Target, pyridoxamine 5'-phosphate oxidase from Nocardioides (possibly a single domain): MSIPVDVADLPAAVAGFEQAFLLTTPRNGERAGRVKAVSVAPVVEGGRVRLPGPGRGTVLNVQDNPEATLLFAPTDPAAHSLLVDGRAEVDGDDVVLVATSAVLHRSHA

Starting nanobody, numbered sequentially along its chain: QVQLQESGGGLVQAGGSLRLSCAVSGITSSFHFRYWYRQAPGKQRELVAIILKSGITYYADSAKGRFTISRDNTKNTVYLQMDNLKPEDTAVYYCNAQDRRTLYWGQGTQVTVSS

The site on the target combined an N-terminal strand bearing Ile3, a helical stretch from Asp9 to Gly16, the loop residues Phe17 and Glu18, a second loop from Pro74 to His80, and a strand bearing Leu104 and Arg106. The nanobody covered it with all three CDRs and several framework residues. Structures and changes in binding were all predicted by computation, and none was confirmed by measurement.

## Step 1: F33W+Q98F

With F33W+Q98F in place, predicted binding was far weaker than for the parent sequence, here the starting nanobody. Phe33 in CDR1 had nestled against the target's Ala13, Gly16, Phe17 and Leu104, while Gln98 in CDR3 had touched Ala79 and hydrogen-bonded to the His80 backbone. The variant could not be placed reliably. Crowding by the larger rings or loss of that bond may have been responsible.

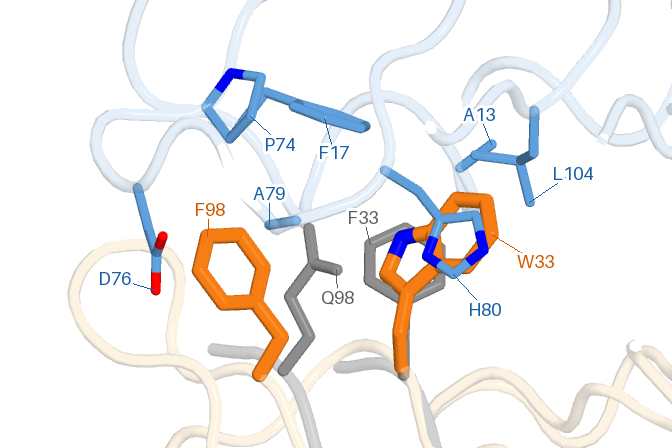
F33W+Q98F laid onto the parent's pose near target Ala13, Phe17, His80 and Leu104, with old side chains gray, new ones orange and target residues blue. These views use one predicted model apiece and draw its polar contacts as dashes; some don't hold up in repeat predictions, and the text doesn't count them.

## Step 2: F31I

Modeling suggested that, upon F31I, the binder gained affinity. Neither side chain at this CDR1 position made a lasting contact with the target, and elsewhere the binder's Tyr58 lost its contact with target Ile3. The contacts did not explain the gain. The edit was carried forward.

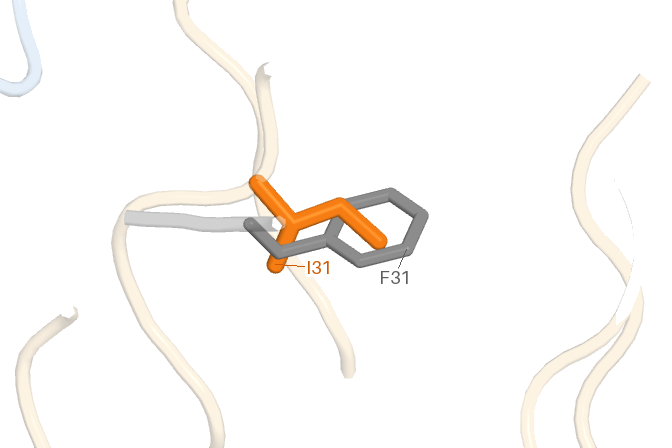
F31I, with no target residue near enough to draw.

## Step 3: K53P+T102G

For K53P+T102G, the prediction was a steep decline from the parent sequence. Lys53 in CDR2 had no stable contact, and Thr102 in CDR3 only grazed target Asp76 and Ala79. No dependable pose emerged. Proline restricts a backbone and glycine loosens it, so either could have disturbed a binding loop.

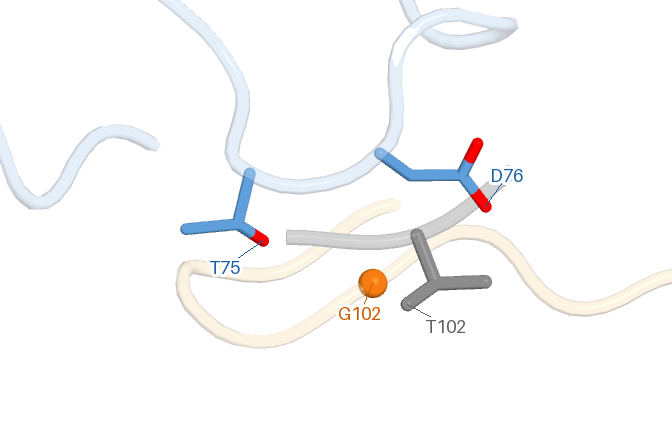
T102G beside target Thr75 and Asp76.

## Step 4: S30D

S30D improved predicted affinity over the parent sequence. Like the serine it replaced, the aspartate in CDR1 formed no persistent contact with the target, so any benefit was presumably indirect. Asp30 joined Ile31 in the parent sequence.

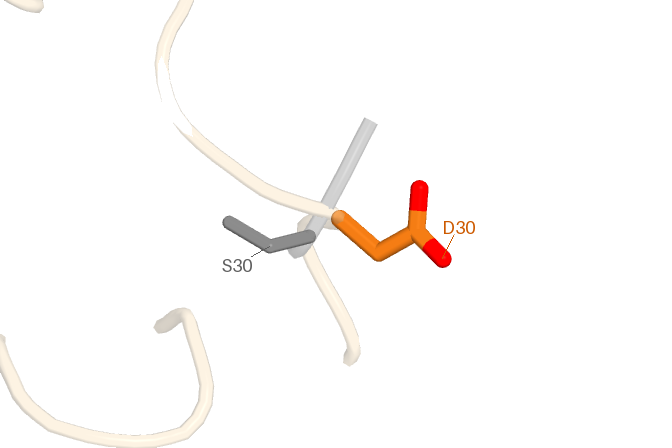
S30D, with no target residue within drawing range.

## Step 5: K53P

Following K53P alone, modeled binding was sharply reduced. Where the lysine had made no regular contact, proline brushed target Ala12, and the binder's His32 lost its packing against Ala15. Proline may have distorted CDR2 and shifted the fit against the helix. This edit could have sufficed for the loss in step 3.

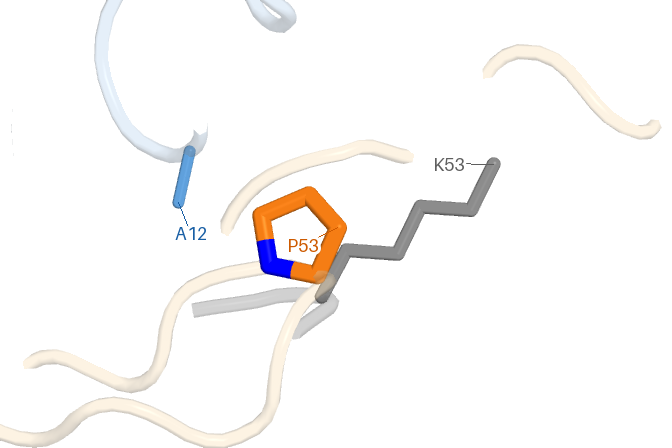
K53P beside target Ala12.

## Step 6: Y35S+R100F

The Y35S+R100F variant was predicted to be a much weaker binder than the parent sequence. Tyr35 in CDR1 had both packed against and hydrogen-bonded to target His80. Arg100 in CDR3 had lain along Gly16, Phe17 and Glu18 and bonded to the Ala15 backbone. Removing a ring from one position and a hydrogen-bond donor from the other left no credible pose, and their effects could not be separated.

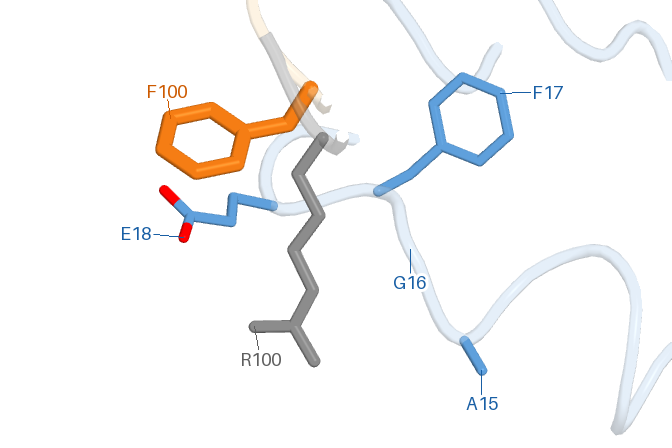
R100F beside target Ala15, Gly16, Phe17 and Glu18.

## Step 7: Y35F+S54E

With Y35F+S54E in place, computed binding was stronger than for the parent sequence. Phe35 kept the packing against target His80 but gave up the hydrogen bond. In CDR2, Glu54 rested against Ala12, which serine had only skimmed, and the binder's His32 gained a bond to the Ala12 backbone. The tyrosine hydroxyl thus appeared dispensable, though neither edit could be credited alone. Both were carried forward.

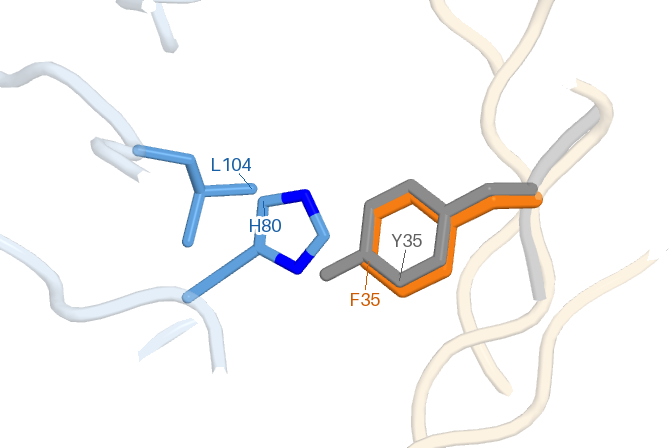
Y35F beside target His80 and Leu104.

## Step 8: F35Y+T102S

Modeling suggested that, upon F35Y+T102S, the binder lost affinity. Tyr35 restored the hydrogen bond to target His80, and Ser102 packed against Asp76, which threonine had touched only lightly. These added contacts did not account for the decline. It was consistent with a preference for phenylalanine at 35, but the serine could equally have been the cause.

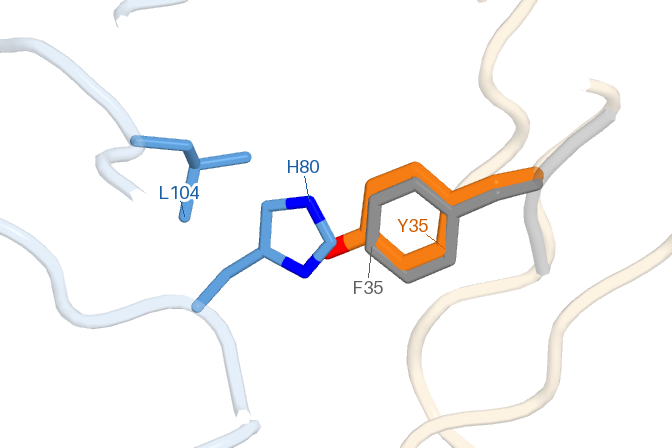
F35Y beside target His80 and Leu104.

## Step 9: I56V+R100N

For I56V+R100N, the prediction was a decline from the parent sequence. Valine in CDR2 preserved isoleucine's contact with target Asp9. Asn100 stayed against Phe17 and Glu18 but exchanged the bond to the Ala15 backbone for one to Glu18, while the binder's Arg101 lost its packing on Glu18. Arginine's reach and positive charge may have suited this acidic spot better, although the valine could have contributed.

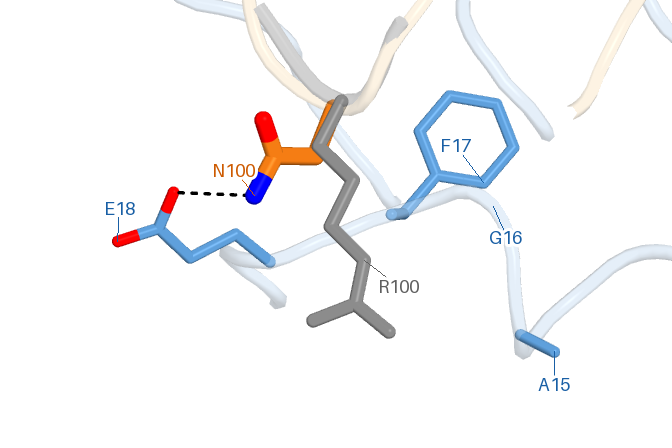
R100N beside target Ala15, Gly16, Phe17 and Glu18.

## Step 10: L52F+D99F

L52F+D99F diminished predicted affinity relative to the parent sequence. Phe52 in CDR2 added target Leu104 to leucine's contacts with Ala12 and Ala13, while Phe99 in CDR3 lost aspartate's faint contact with Gly16. The binder's His32 moved its backbone partner from Ala12 to Ala15, and Arg100 came off Phe17. One or both rings may have displaced the loops along the helix.

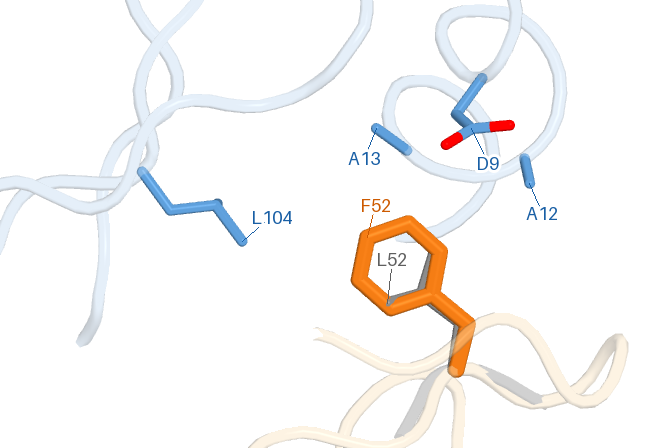
L52F beside target Asp9, Ala12, Ala13 and Leu104.

## Step 11: F35E+Y58F

Following F35E+Y58F, modeled binding was greatly reduced. Glu35 hydrogen-bonded to target His80 but no longer packed against it, and the binder's Tyr37 and Gln98 also lost contacts with that histidine. In CDR2, Phe58 touched Ile3 and Val5 but lacked the hydroxyl with which tyrosine had bonded to Asp9 and the Asp6 backbone. New contacts with target Met1, Ala78 and Arg106 apparently could not offset the disruption at two sites.

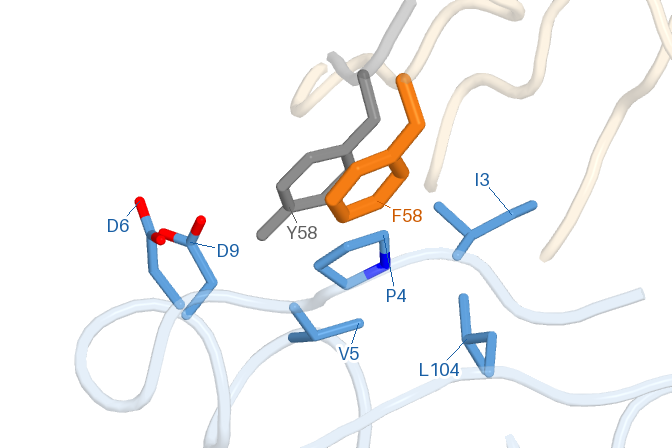
Y58F beside target Ile3, Val5, Asp6 and Asp9.

## Step 12: I56R

The I56R variant was predicted to bind far more weakly than the parent sequence. Arginine kept the contact with target Asp9 and added a salt bridge to it. However, the binder's His32 lost its bond to Ala12, and Arg100 traded packing on Phe17 for a bond to its backbone. An exposed salt bridge often yields little net energy, and the long side chain may have unsettled the fit.

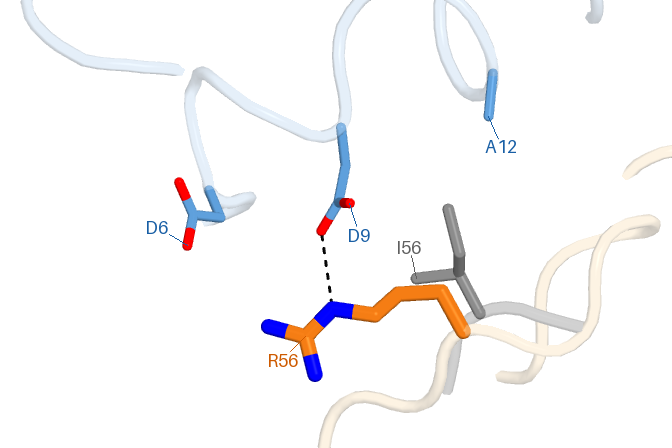
I56R beside target Asp6, Asp9 and Ala12.

## Step 13: R100Y

With R100Y in place, computed binding was weaker than for the parent sequence. Tyrosine still lay against target Phe17 and Glu18, but the bond to the Ala15 backbone disappeared, and the neighboring binder Arg101 lost both its packing and its salt bridge with Glu18. As in step 9, Arg100 seemed to anchor this part of CDR3 in a way that packing alone did not replace.

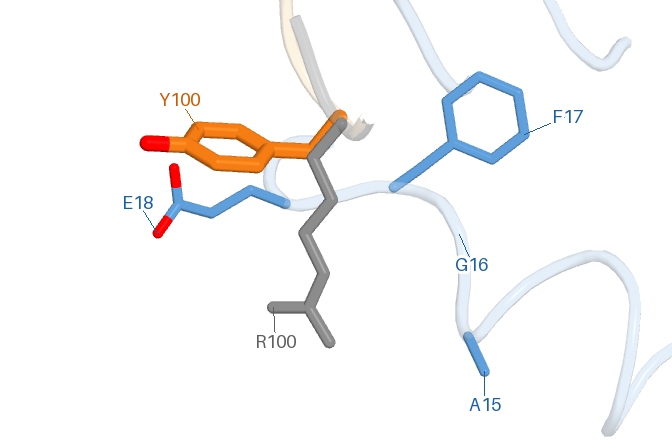
R100Y beside target Ala15, Gly16, Phe17 and Glu18.

## Step 14: Y58K+L103R

Modeling suggested that, upon Y58K+L103R, the binder lost much of its affinity. Tyr58 had packed on target Val5 and bonded to Asp6 and Asp9. Leu103 in CDR3 had lain against Ala79 and His80, with its backbone bonded to Asp76. The variant's position on the target was uncertain. Flexible, charged side chains were probably poor substitutes at one or both of these fitted positions.

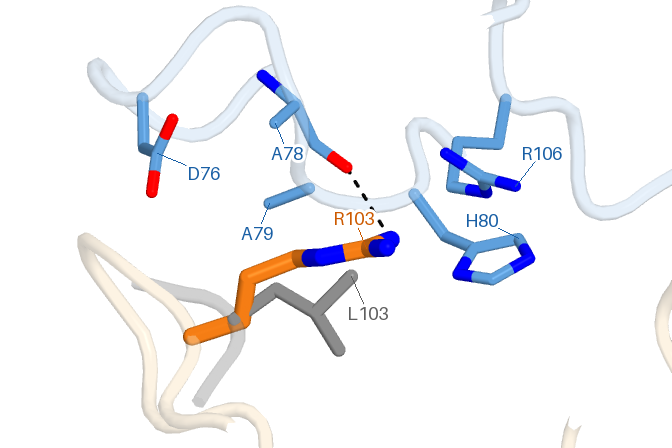
L103R beside target Asp76, Ala79, His80 and Arg106.

## Step 15: F33S

For F33S, the prediction was a large decline from the parent sequence. Serine held none of the ring's contacts with target Ala13, Gly16, Phe17 and Leu104, presumably leaving this hydrophobic patch unfilled. Binder Leu103 picked up Ala78, but framework Arg45 came near the like-charged target Arg106. Together with step 1, this suggested that phenylalanine was well sized for the space.

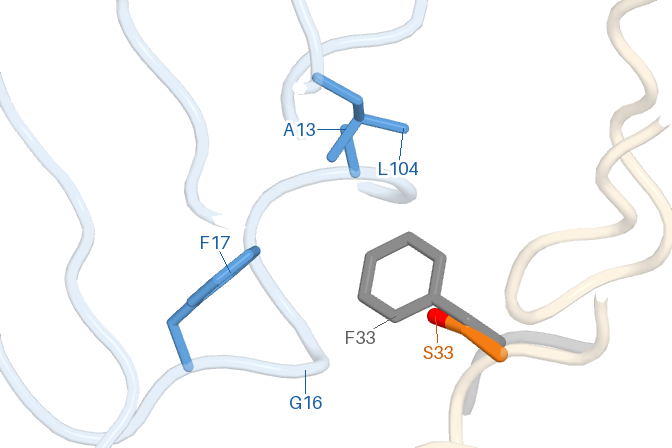
F33S beside target Ala13, Gly16, Phe17 and Leu104.

## Step 16: F35V

F35V markedly diminished predicted affinity. Valine scarcely reached target His80, against which phenylalanine had packed, and the binder's Leu103 also lost contact with it. Hydrophobicity alone therefore seemed insufficient. A need for a ring's reach and flat face would also fit the losses in the variants carrying serine or glutamate here.

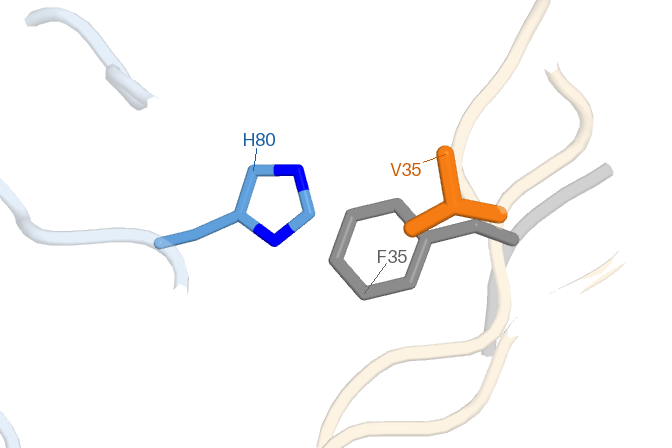
F35V beside target His80.

## Step 17: I56F

Following I56F, modeled binding was reduced. The ring kept isoleucine's contact with target Asp9 and extended to Ala12, so no lost contact explained the result. As with arginine, a larger side chain may have fitted less comfortably against the helix.

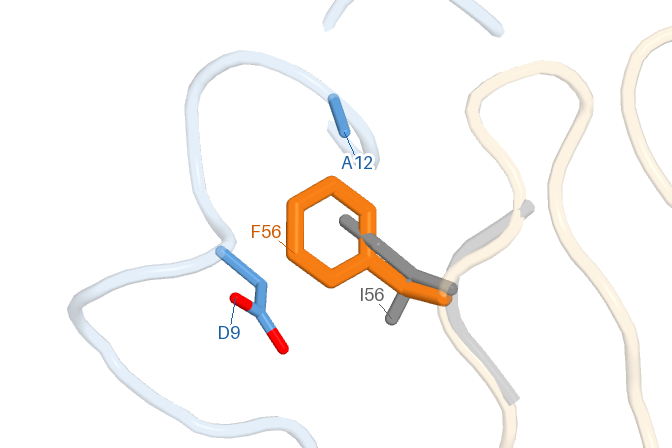
I56F beside target Asp9 and Ala12.

## Step 18: I56A+D99G

The I56A+D99G variant was predicted to be a weaker binder than the parent sequence. Alanine only just reached target Asp9, while Gly99, like aspartate, grazed Gly16. Binder His32 switched its bond from Ala12 to Ala15, Arg100 left Phe17, and Arg101 lost its backbone bond to Asp76, although Leu103 gained packing on Asp76 and Ala78. Thinner packing at 56, a looser CDR3, or both could have been responsible.

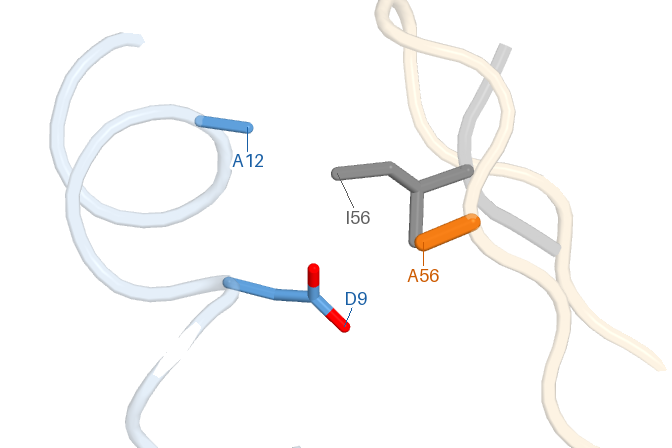
I56A beside target Asp9 and Ala12.

## The resulting design

The best design was the one reached in step 7, carrying S30D+F31I+Y35F+S54E. It was predicted to bind far better than the starting nanobody, and its interface was modeled with confidence.

Final sequence: QVQLQESGGGLVQAGGSLRLSCAVSGITSDIHFRFWYRQAPGKQRELVAIILKEGITYYADSAKGRFTISRDNTKNTVYLQMDNLKPEDTAVYYCNAQDRRTLYWGQGTQVTVSS

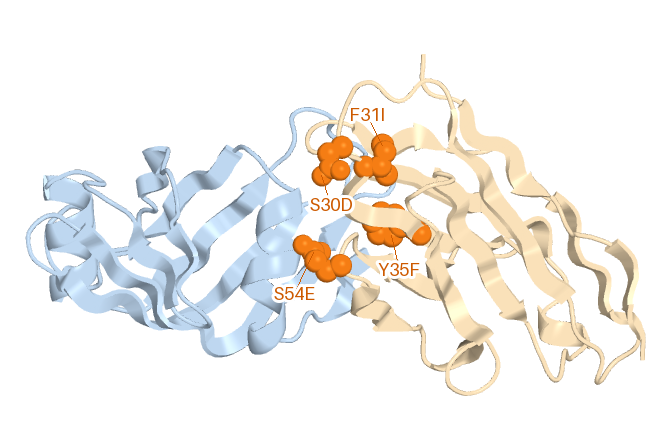
The whole final complex, with the target pale blue, the binder pale orange and the side chains that differ from the start as orange spheres.

## What the predictions favored

The predictions favored two aromatic anchors on the binder: Phe33 in the patch formed by target Ala13, Gly16, Phe17 and Leu104, and a ring at 35, phenylalanine in the best design, against His80. Binder Tyr37, Gln98 and Leu103 completed the contacts around that histidine.

At the target's N-terminal end and helix, the favored designs had medium-sized aliphatic residues at binder positions 52 and 56, and Tyr58 with its hydroxyl bonded to Asp6 and Asp9. The evidence for Leu52 and Tyr58 came only from paired edits. Near target Ala15 and Glu18, the predictions favored Arg100 for its backbone hydrogen bond and its apparent support of the Arg101 salt bridge. Asp30 and Ile31 helped without direct contact, and Glu54 against Ala12 was favored in combination with Phe35.

The predictions disfavored small side chains at 33 or 35, proline at 53, arginine or phenylalanine at 56, and replacement of Arg100. A new salt bridge or wider contact did not by itself improve predicted binding, and several such gains came with lost contacts elsewhere in the interface.